# Reading an antibody interface on shikimate kinase

A histidine sits among charged and hydrophobic side chains on a largely helical face of shikimate kinase from Acidimicrobiia. This face is our target, and the binder is an antibody Fv. All structures here are computed, and every verdict on binding is a prediction from those models, not a measurement.

Target sequence: MASPDRPDPRRTGPAPSSPDHVVLVGLMGSGKTTVGRLVAAHLGRPLVDVDVEVHERTGLTVNELWERGGEAAYRPLERDIVVHLLTVGGPDVLAMPGGAVDDELVLASLAGADAFTVWLRADPLELATRIERSGSHHRPLLGDDPLPVLEEQAAERDRTYSSLADLVLDVESRAPEDLAAAVEAALREHGAGGVS

Starting binder: VH: EVQLVESGGGLVKPGGSLKLSCTASGFTFSSYSMSWVRQTPEKRLEWVAFIFREGFDEYYPDTVKGRFTISRDNAENTLYLQMSSLKSEDTAIYYCARVDLFVMDYWGLGTTLTVSS VL: DIQMTQSPSSLSASLGGRVTITCKASQDVKKNVAWYQHKPGKGPRLLIHYANKLQPGIPSRFSGSGSGRDYSFSISNLEPEDVATYYCLQYRKHNSFGAGTKLELK

Predicted complex (target, then binder):
């Protein structure tokens, strides 16, 4: 007698535990939001975007905060939002702002959280190409060169991303769907220690 | 132990001004954002001001914006609420509260403001 | 502004009993809800944050639940010291409180 939706007979016992947070880190252009959206959908979790959280909590965009008090108005709020999300939030997929990892309290919070951190790594040239391609519609990028900025950010942050990451994925020449599948596979291996 | 002690309440006529103070002890004051919340005679709680731990950003509800100013002196562990253009509906017990990651976790005992002809 | 509709406005219950208080937000507050106990002559006391996270030192007979717009707070095994007014607070966007629920013992 056939049933249209039989369980897989090889699956027994409780599912492996999952981390409260799947955290994506990396520089601008690395695909954190695109890959994060796919992973979130597949896991049945929300994607949390810190810039959206800034706006939702304050009624102000990041640009508006910058106009009121520059980086000094923005960075403490960014830190508080990230630390709050890591402390009480989840289960989620968290797209980490590129510069948030410069903050010592954010780093401590990541280390103490039930988080699985994925570094979406790309060379600055690849990132610059992605940013120029995404911004080239109807607007030439005259005088706007992201490469030197991305090279400086990489020099400042890559060591930190490497130390944080449970998984490093090189994003060059890979579809977002393939990257998301790699994240999910690594999450299953991460949780398998609790089942074995 | 965390302590917050408000002072400066009293009787003021409509249109008047008053400055409240809140002295903090038992924690590193400069590491926490702070709020003022008031309780009306009808026993409603209303948030009236928020300030970041660095003192850069302040937020107010529309009911008090332009009339109330929150400030802090981290060297003196003191929070302030400067109130002007006071109205009868500002009559309340005013509490200062410590904010830990957006949640007010410790409150003072309050100081009473009465705005009356 | 996010409105918090709290009910009931008052409750009367017996020692050892259980009570439940509800708050409905005018929009999704994504579990950014806290519950406070307030006794005359004292400052409000934080009991629960993030809908269901019990503050350190608060007895486990206090509990919270909910998501989206709908939140509940319960006290089991009521004790005399639970006589107070209880408030919900949303902190998703600024702060707004429910109108309060006065709890009395029969």
């Amino acid at each position: 007698m056939a049933s249209p939706d039989r369980p897989d007979p090889r699956r027994t016992g409780p599912a492996p535990s999952s981390p409260d947070h799947v955290v994506l880190v990396g520089l601008m252009g690395s695909g954190k939001t695109t890959v994060g959206r796919l992973v979130a959908a597949h896991l049945g979790r929300p994607l949390v975007d810190v810039d959206v959280e800034v706006h939702e909590r304050t009624g102000l965009t990041v640009n508006e905060l910058w106009e009121r008090g520059g980086e000094a108005a923005y960075r403490p709020l960014e830190r508080d939002i990230v630390v709050h999300l890591l402390t009480v939030g989840g289960p989620d997929v968290l797209a980490m702002p590129g510069g948030a990892v410069d903050d010592e309290l954010v780093l401590a919070s990541l280390a103490g959280a039930d988080a699985f951190t994925v570094w979406l790594r790309a060379d600055p040239l690849e990132l610059a190409t992605r940013i120029e391609r995404s911004g080239s519609h109807h607007r030439p990028l005259l005088g706007d060169d992201p490469l030197p900025v991305l090279e400086e950010q990489a020099a400042e942050r890559d060591r930190t991303y490497s130390s944080l990451a449970d998984l490093v994925l090189d994003v060059e020449s890979r579809a977002p769907e393939d990257l998301a599948a790699a994240v999910e596979a690594a999450l299953r291996e991460h949780g398998a220690g609790g089942v074995s | 132990e965390v302590q917050l002690v408000e002072s400066g309440g009293g009787l003021v006529k409509p249109g008047g001004s008053l400055k409240l103070s809140c002295t903090a002890s038992g924690f590193t004051f400069s590491s926490y954002s702070m709020s003022w919340v008031r309780q009306t005679p009808e026993k409603r709680l209303e948030w009236v001001a928020f300030i970041f731990r660095e003192g850069f950003d302040e937020y107010y509800p529309d009911t008090v914006k332009g009339r109330f100013t929150i400030s802090r002196d981290n060297a003196e562990n003191t929070l302030y609420l400067q109130m002007s253009s006071l109205k009868s509906e500002d009559t309340a017990i005013y509490y200062c509260a410590r904010v830990d990651l957006f949640v007010m976790d410790y409150w003072g005992l309050g100081t009473t403001l009465t705005v009356s002809s | 502004d996010i409105q918090m509709t709290q009910s009931p406005s008052s409750l009367s219950a017996s020692l050892g009993g259980r009570v439940t208080i509800t708050c409905k937000a005018s929009q999704d507050v994504k579990k950014n809800v806290a519950w406070y106990q307030h006794k005359p002559g004292k400052g409000p006391r934080l009991l629960i944050h993030y809908a269901n996270k019990l503050q350190p030192g608060i007895p486990s007979r206090f509990s919270g639940s909910g998501s989206g717009r709908d939140y509940s707070f319960s006290i089991s095994n009521l004790e005399p010291e639970d006589v107070a007014t209880y408030y919900c607070l949303q902190y998703r966007k600024h702060n707004s409180f429910g109108a309060g629920t006065k709890l009395e013992l029969k």

Numbering runs sequentially along each chain, not by an antibody scheme. Binder residues carry VH or VL, and residues without a prefix belong to the target. Each mutant is compared with the parent sequence, meaning the best design so far.

## CDR-H3 and the helix bearing H84

Problem: VH F102 lies against R57, L77, D80, I81 and H84. Say we engineer VH F102I into the binder. Is the prediction a gain, a loss or no real change in binding?

Solution: A large loss, and the mutant cannot be placed reliably on the target. Isoleucine is hydrophobic too, but its shorter, branched shape probably cannot cover the same surface as a flat ring.

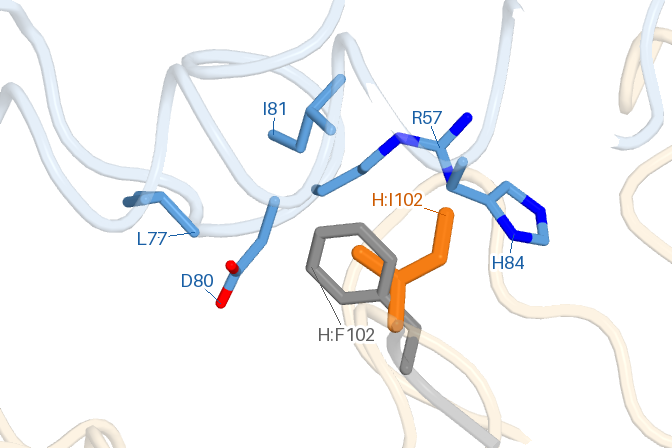
VH F102I beside R57, L77, D80, I81 and H84, with the old side chain gray, the new one orange and target residues blue. In every panel, a dashed line is a polar contact in that particular model; a bond that most other predictions lack is treated as absent in the text.

Problem: Next door, VH L101 touches D80, V83 and H84. Can VH L101G be regarded as beneficial for engaging the target?

Solution: No, it is predicted to be highly detrimental, and no dependable binding geometry emerges. Glycine removes the side chain and frees the backbone, so the loop may lose both contact area and shape.

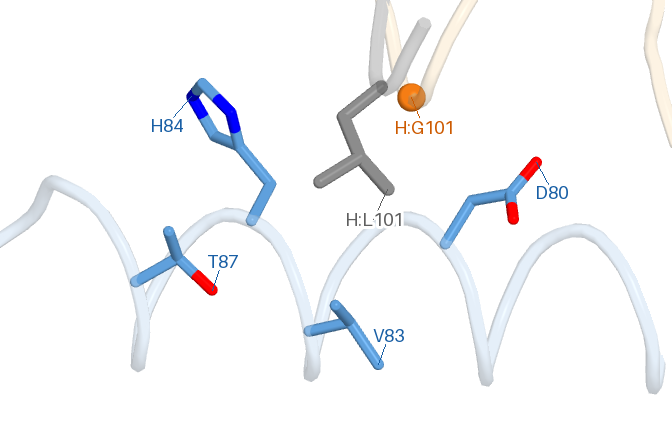
VH L101G with D80, V83, H84 and T87.

Problem: VH F102H puts a different ring against the patch around L77 and I81. Is predicted binding lower or higher?

Solution: Much lower, with the binder's position left uncertain. Histidine is smaller and more polar than phenylalanine, which suggests that aromaticity alone is not enough here.

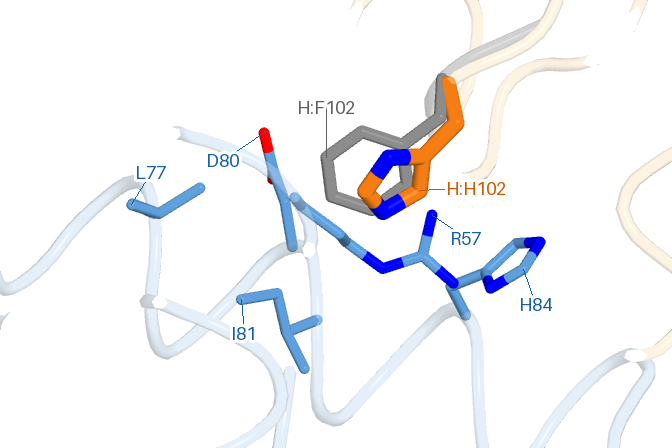
VH F102H laid onto the parent's pose, with R57, L77, D80, I81 and H84.

## From the E53 edge to the center

Problem: VL R92, in CDR-L3, forms a salt bridge with E53 but also sits near the positive R57. What is VL R92Y likely to do to binding?

Solution: The prediction is enhanced binding, and this mutant becomes the parent sequence. The tyrosine hydrogen-bonds to E53 and E56 and rests against E56 and R57. Elsewhere, VL K30 gains salt bridges to E53 and E56 and VH E54 gains one to R79, while VH F102 loses touch with R57. A neutral ring with a hydroxyl plausibly serves the acids without repelling the arginine.

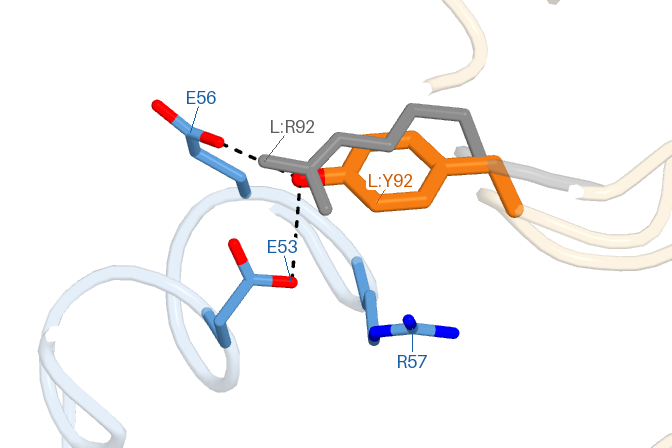
VL R92Y with E53, E56 and R57.

Problem: In this parent, VH F102 contacts L77, D80, I81 and H84. If we introduce VH F102N, should we expect a gain, a loss or no real change?

Solution: A large predicted loss, without a trustworthy model of the complex. A small polar amide is probably a poor partner for L77 and I81.

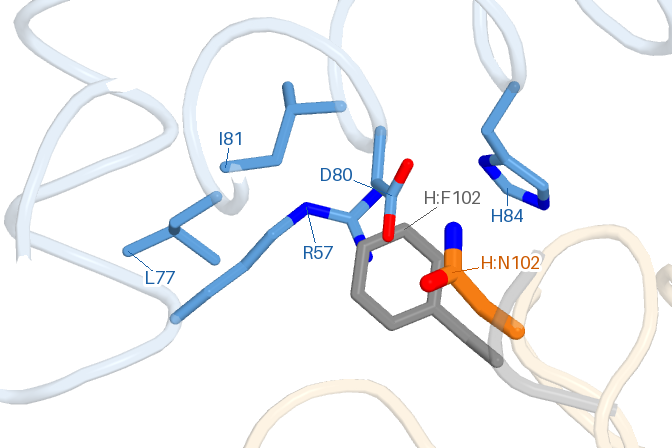
VH F102N laid onto the parent's pose, with R57, L77, D80, I81 and H84.

## CDR-H2, CDR-H1 and CDR-H3

Problem: VH D57, in CDR-H2, makes a salt bridge with R68. Can VH D57L be considered beneficial?

Solution: Yes, it is predicted to help, and it joins VL R92Y in the parent sequence. The leucine settles against L65, while VH R53 and VH Y59 gain hydrogen bonds to the backbone of P76 and T58, respectively. The VH E54 bridge to R79 disappears, as do the bonds from VL K30 and VL Y92 to E56. Hydrophobic contact may be worth more here than a salt bridge that competes with water, though the wider rearrangement could contribute too.

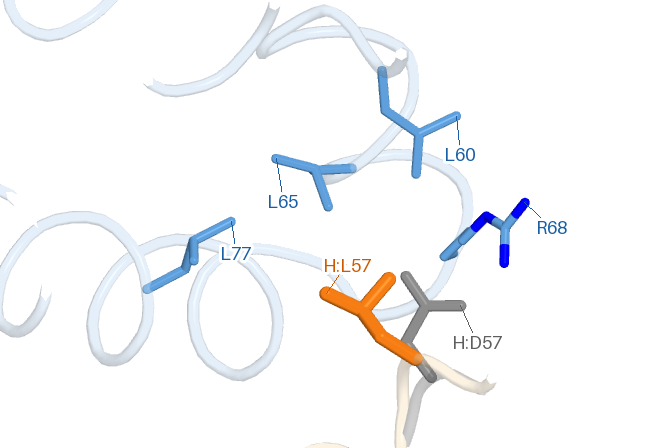
VH D57L with L60, L65, R68 and L77, the old binder laid onto the new pose.

Problem: VH S31, in CDR-H1, has no persistent contact with the target. Is predicted binding lower or higher after VH S31D?

Solution: Neither; it is essentially the same, so the parent stays. The aspartate finds no steady partner either, and presumably lies too far away for its charge to matter.

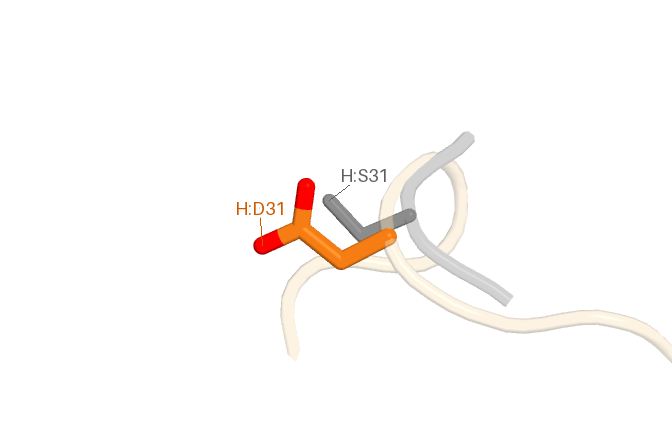
VH S31D, with no target residue near enough to be drawn.

Problem: VH F102 now touches R57 again, along with L77, D80, I81 and H84. What is VH F102D likely to do?

Solution: It is predicted to diminish binding sharply. The aspartate does form a salt bridge with R57, but the ring's packing is gone. VL N32 loses its hydrogen bond to R57, VH L101 leaves D80, and CDR-H2 trades contact with A72 for more with L65 and R68. The ion pair apparently cannot repay the lost hydrophobic surface, especially with the negative D80 nearby.

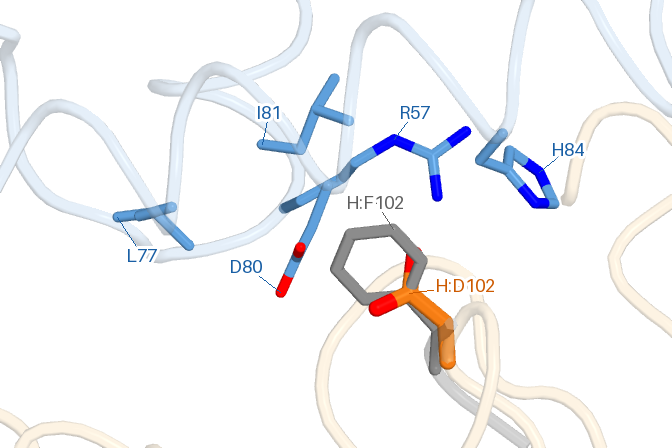
VH F102D with R57, L77, D80, I81 and H84.

Problem: VH F56, in CDR-H2, covers G69, A72 and A73. Suppose we make VH F56R. Does the model give a gain, a loss or no real change?

Solution: A loss. The arginine only grazes those residues, and VH Y59 loses its backbone hydrogen bond to T58, although VL N32 gains a bond to H84. Glycine and alanine offer no countercharge, and their low surface likely suits a flat ring better.

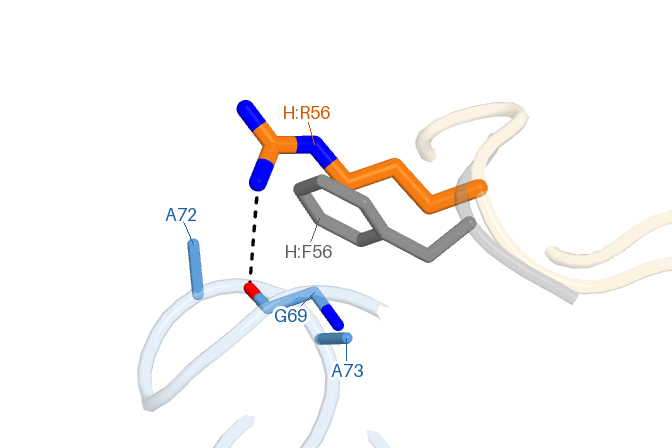
VH F56R with G69, A72 and A73.

Problem: VH F102W enlarges the ring that spans R57, L77, D80, I81 and H84. Can it be regarded as beneficial?

Solution: No, it is predicted to be detrimental, though less so than the earlier replacements here. Tryptophan keeps the same partners, but VH F56 loses A72, VH L101 loses D80, and VH Y59 loses its hydrogen bond to T58. The extra bulk may nudge neighboring residues off the target.

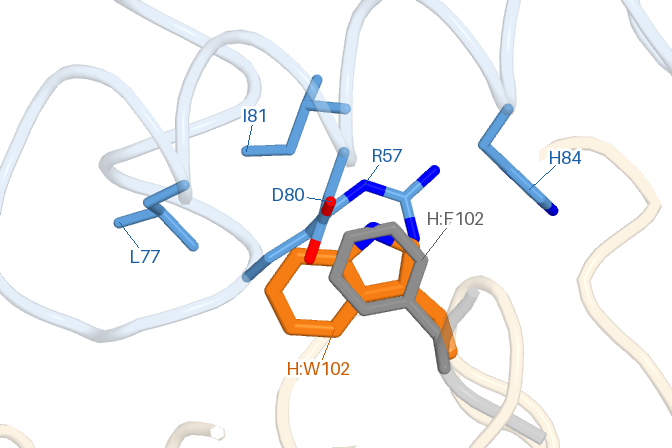
VH F102W with R57, L77, D80, I81 and H84.

Problem: VH F102R places a long, positive side chain where the ring meets D80, R57 and their neighbors. Is predicted binding lower or higher?

Solution: Far lower, and the model settles on no convincing arrangement. Any attraction to D80 is probably outweighed by putting a charge against L77 and I81, close to R57.

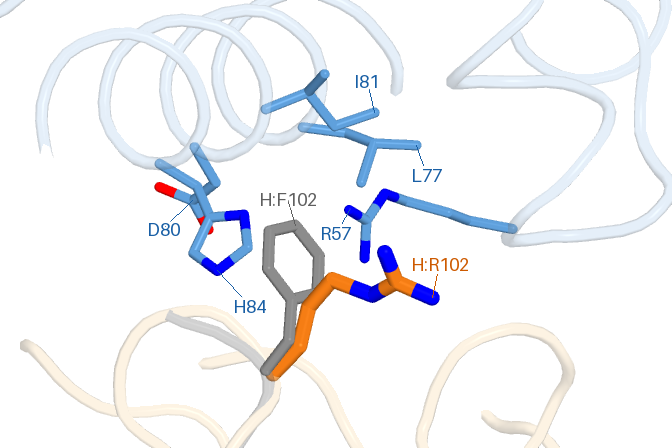
VH F102R laid onto the parent's pose, with R57, L77, D80, I81 and H84.

Problem: In the current parent, VH L101 rests against D80. What is VH L101I likely to do to binding?

Solution: Likely nothing, according to the prediction, and leucine stays. Isoleucine touches D80 and V83, and VL N32 gains a hydrogen bond to H84. Set beside the glycine mutant, this suggests that aliphatic bulk matters here more than exact branching.

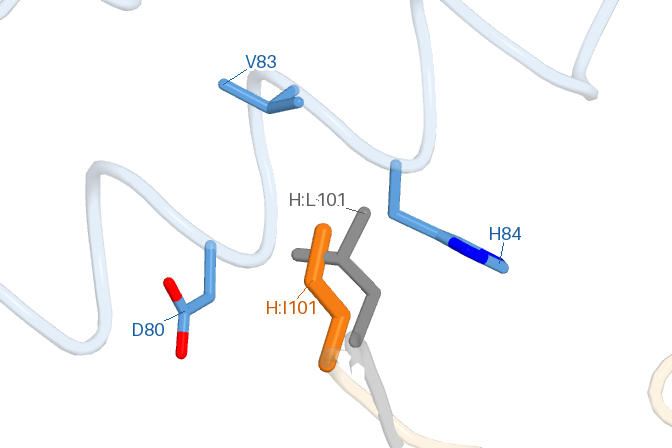
VH L101I with D80, V83 and H84.

## VL around H84

Problem: VL Y91, in CDR-L3, only brushes R57 and H84. Say we introduce VL Y91D. Do we expect a gain, a loss or no real change?

Solution: No real change is predicted, so the edit is not kept. A hydrogen bond involving backbone now links this position to R57, while VL Y50 loses contact with H84. These small effects may cancel.

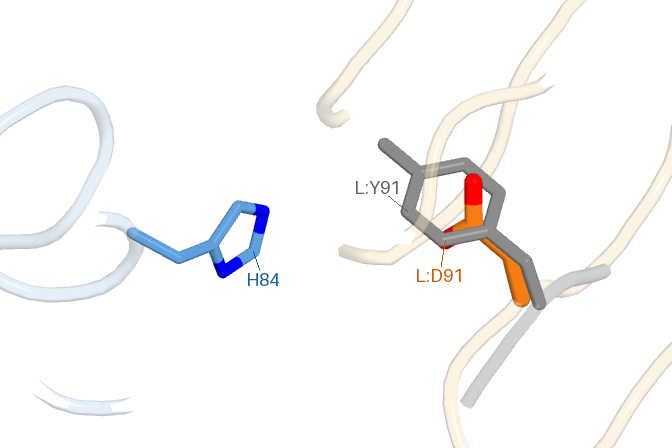
VL Y91D with H84.

Problem: VL Y50, in CDR-L2, lies across H84, V88 and G89. Can VL Y50R be counted as beneficial?

Solution: No, it is predicted to be strongly detrimental. The arginine hydrogen-bonds to the side chain and backbone of T87 and touches T87 and V88, while VH L101 and VL N32 gain hydrogen bonds to H84. These additions do not explain the loss. Perhaps they cannot replace a ring covering H84 and G89.

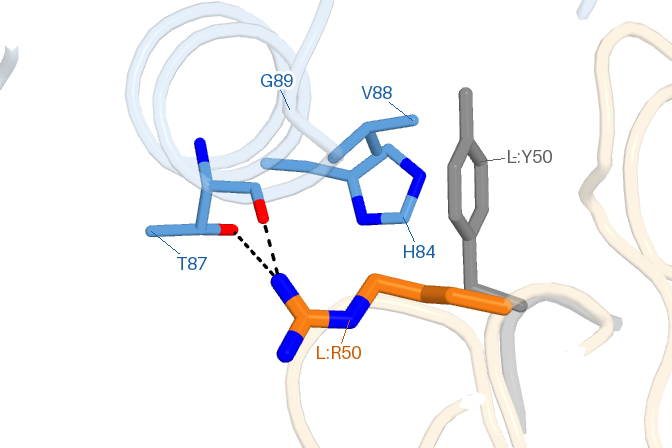
VL Y50R with H84, T87, V88 and G89.

## What the target asks of a binder

The best design overall carries VL R92Y + VH D57L. It is predicted to bind far better than the start, with a confidently modeled interface.

Final binder: VH: EVQLVESGGGLVKPGGSLKLSCTASGFTFSSYSMSWVRQTPEKRLEWVAFIFREGFLEYYPDTVKGRFTISRDNAENTLYLQMSSLKSEDTAIYYCARVDLFVMDYWGLGTTLTVSS VL: DIQMTQSPSSLSASLGGRVTITCKASQDVKKNVAWYQHKPGKGPRLLIHYANKLQPGIPSRFSGSGSGRDYSFSISNLEPEDVATYYCLQYYKHNSFGAGTKLELK

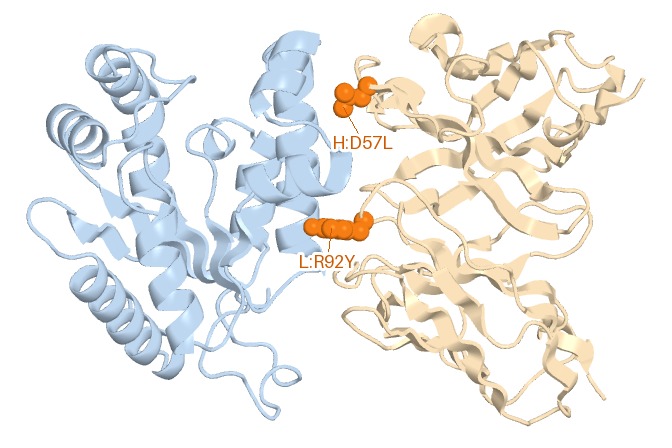
The final complex, with the target pale blue, the binder pale orange and the side chains that differ from the start as orange spheres.

The predictions favor phenylalanine at VH 102, against R57, L77, D80, I81 and H84, with leucine or isoleucine beside it at VH 101. Around this center they favor phenylalanine at VH 56 over G69, A72 and A73, leucine at VH 57 against L65, tyrosine at VL 50 over H84, V88 and G89, and tyrosine at VL 92 between E53 and R57. The final model also keeps salt bridges from VH R53 to D80 and from VL K30 to E53, though neither binder position is tested by an edit.

The predictions argue against smaller, larger or more polar residues at VH 102, glycine at VH 101, and arginine at VH 56, VL 50 or VL 92. Aspartate at VH 31 or VL 91 makes little difference. Although this face carries many charges, the models favor well-fitted rings and aliphatic side chains over an added salt bridge or hydrogen bond that costs packing.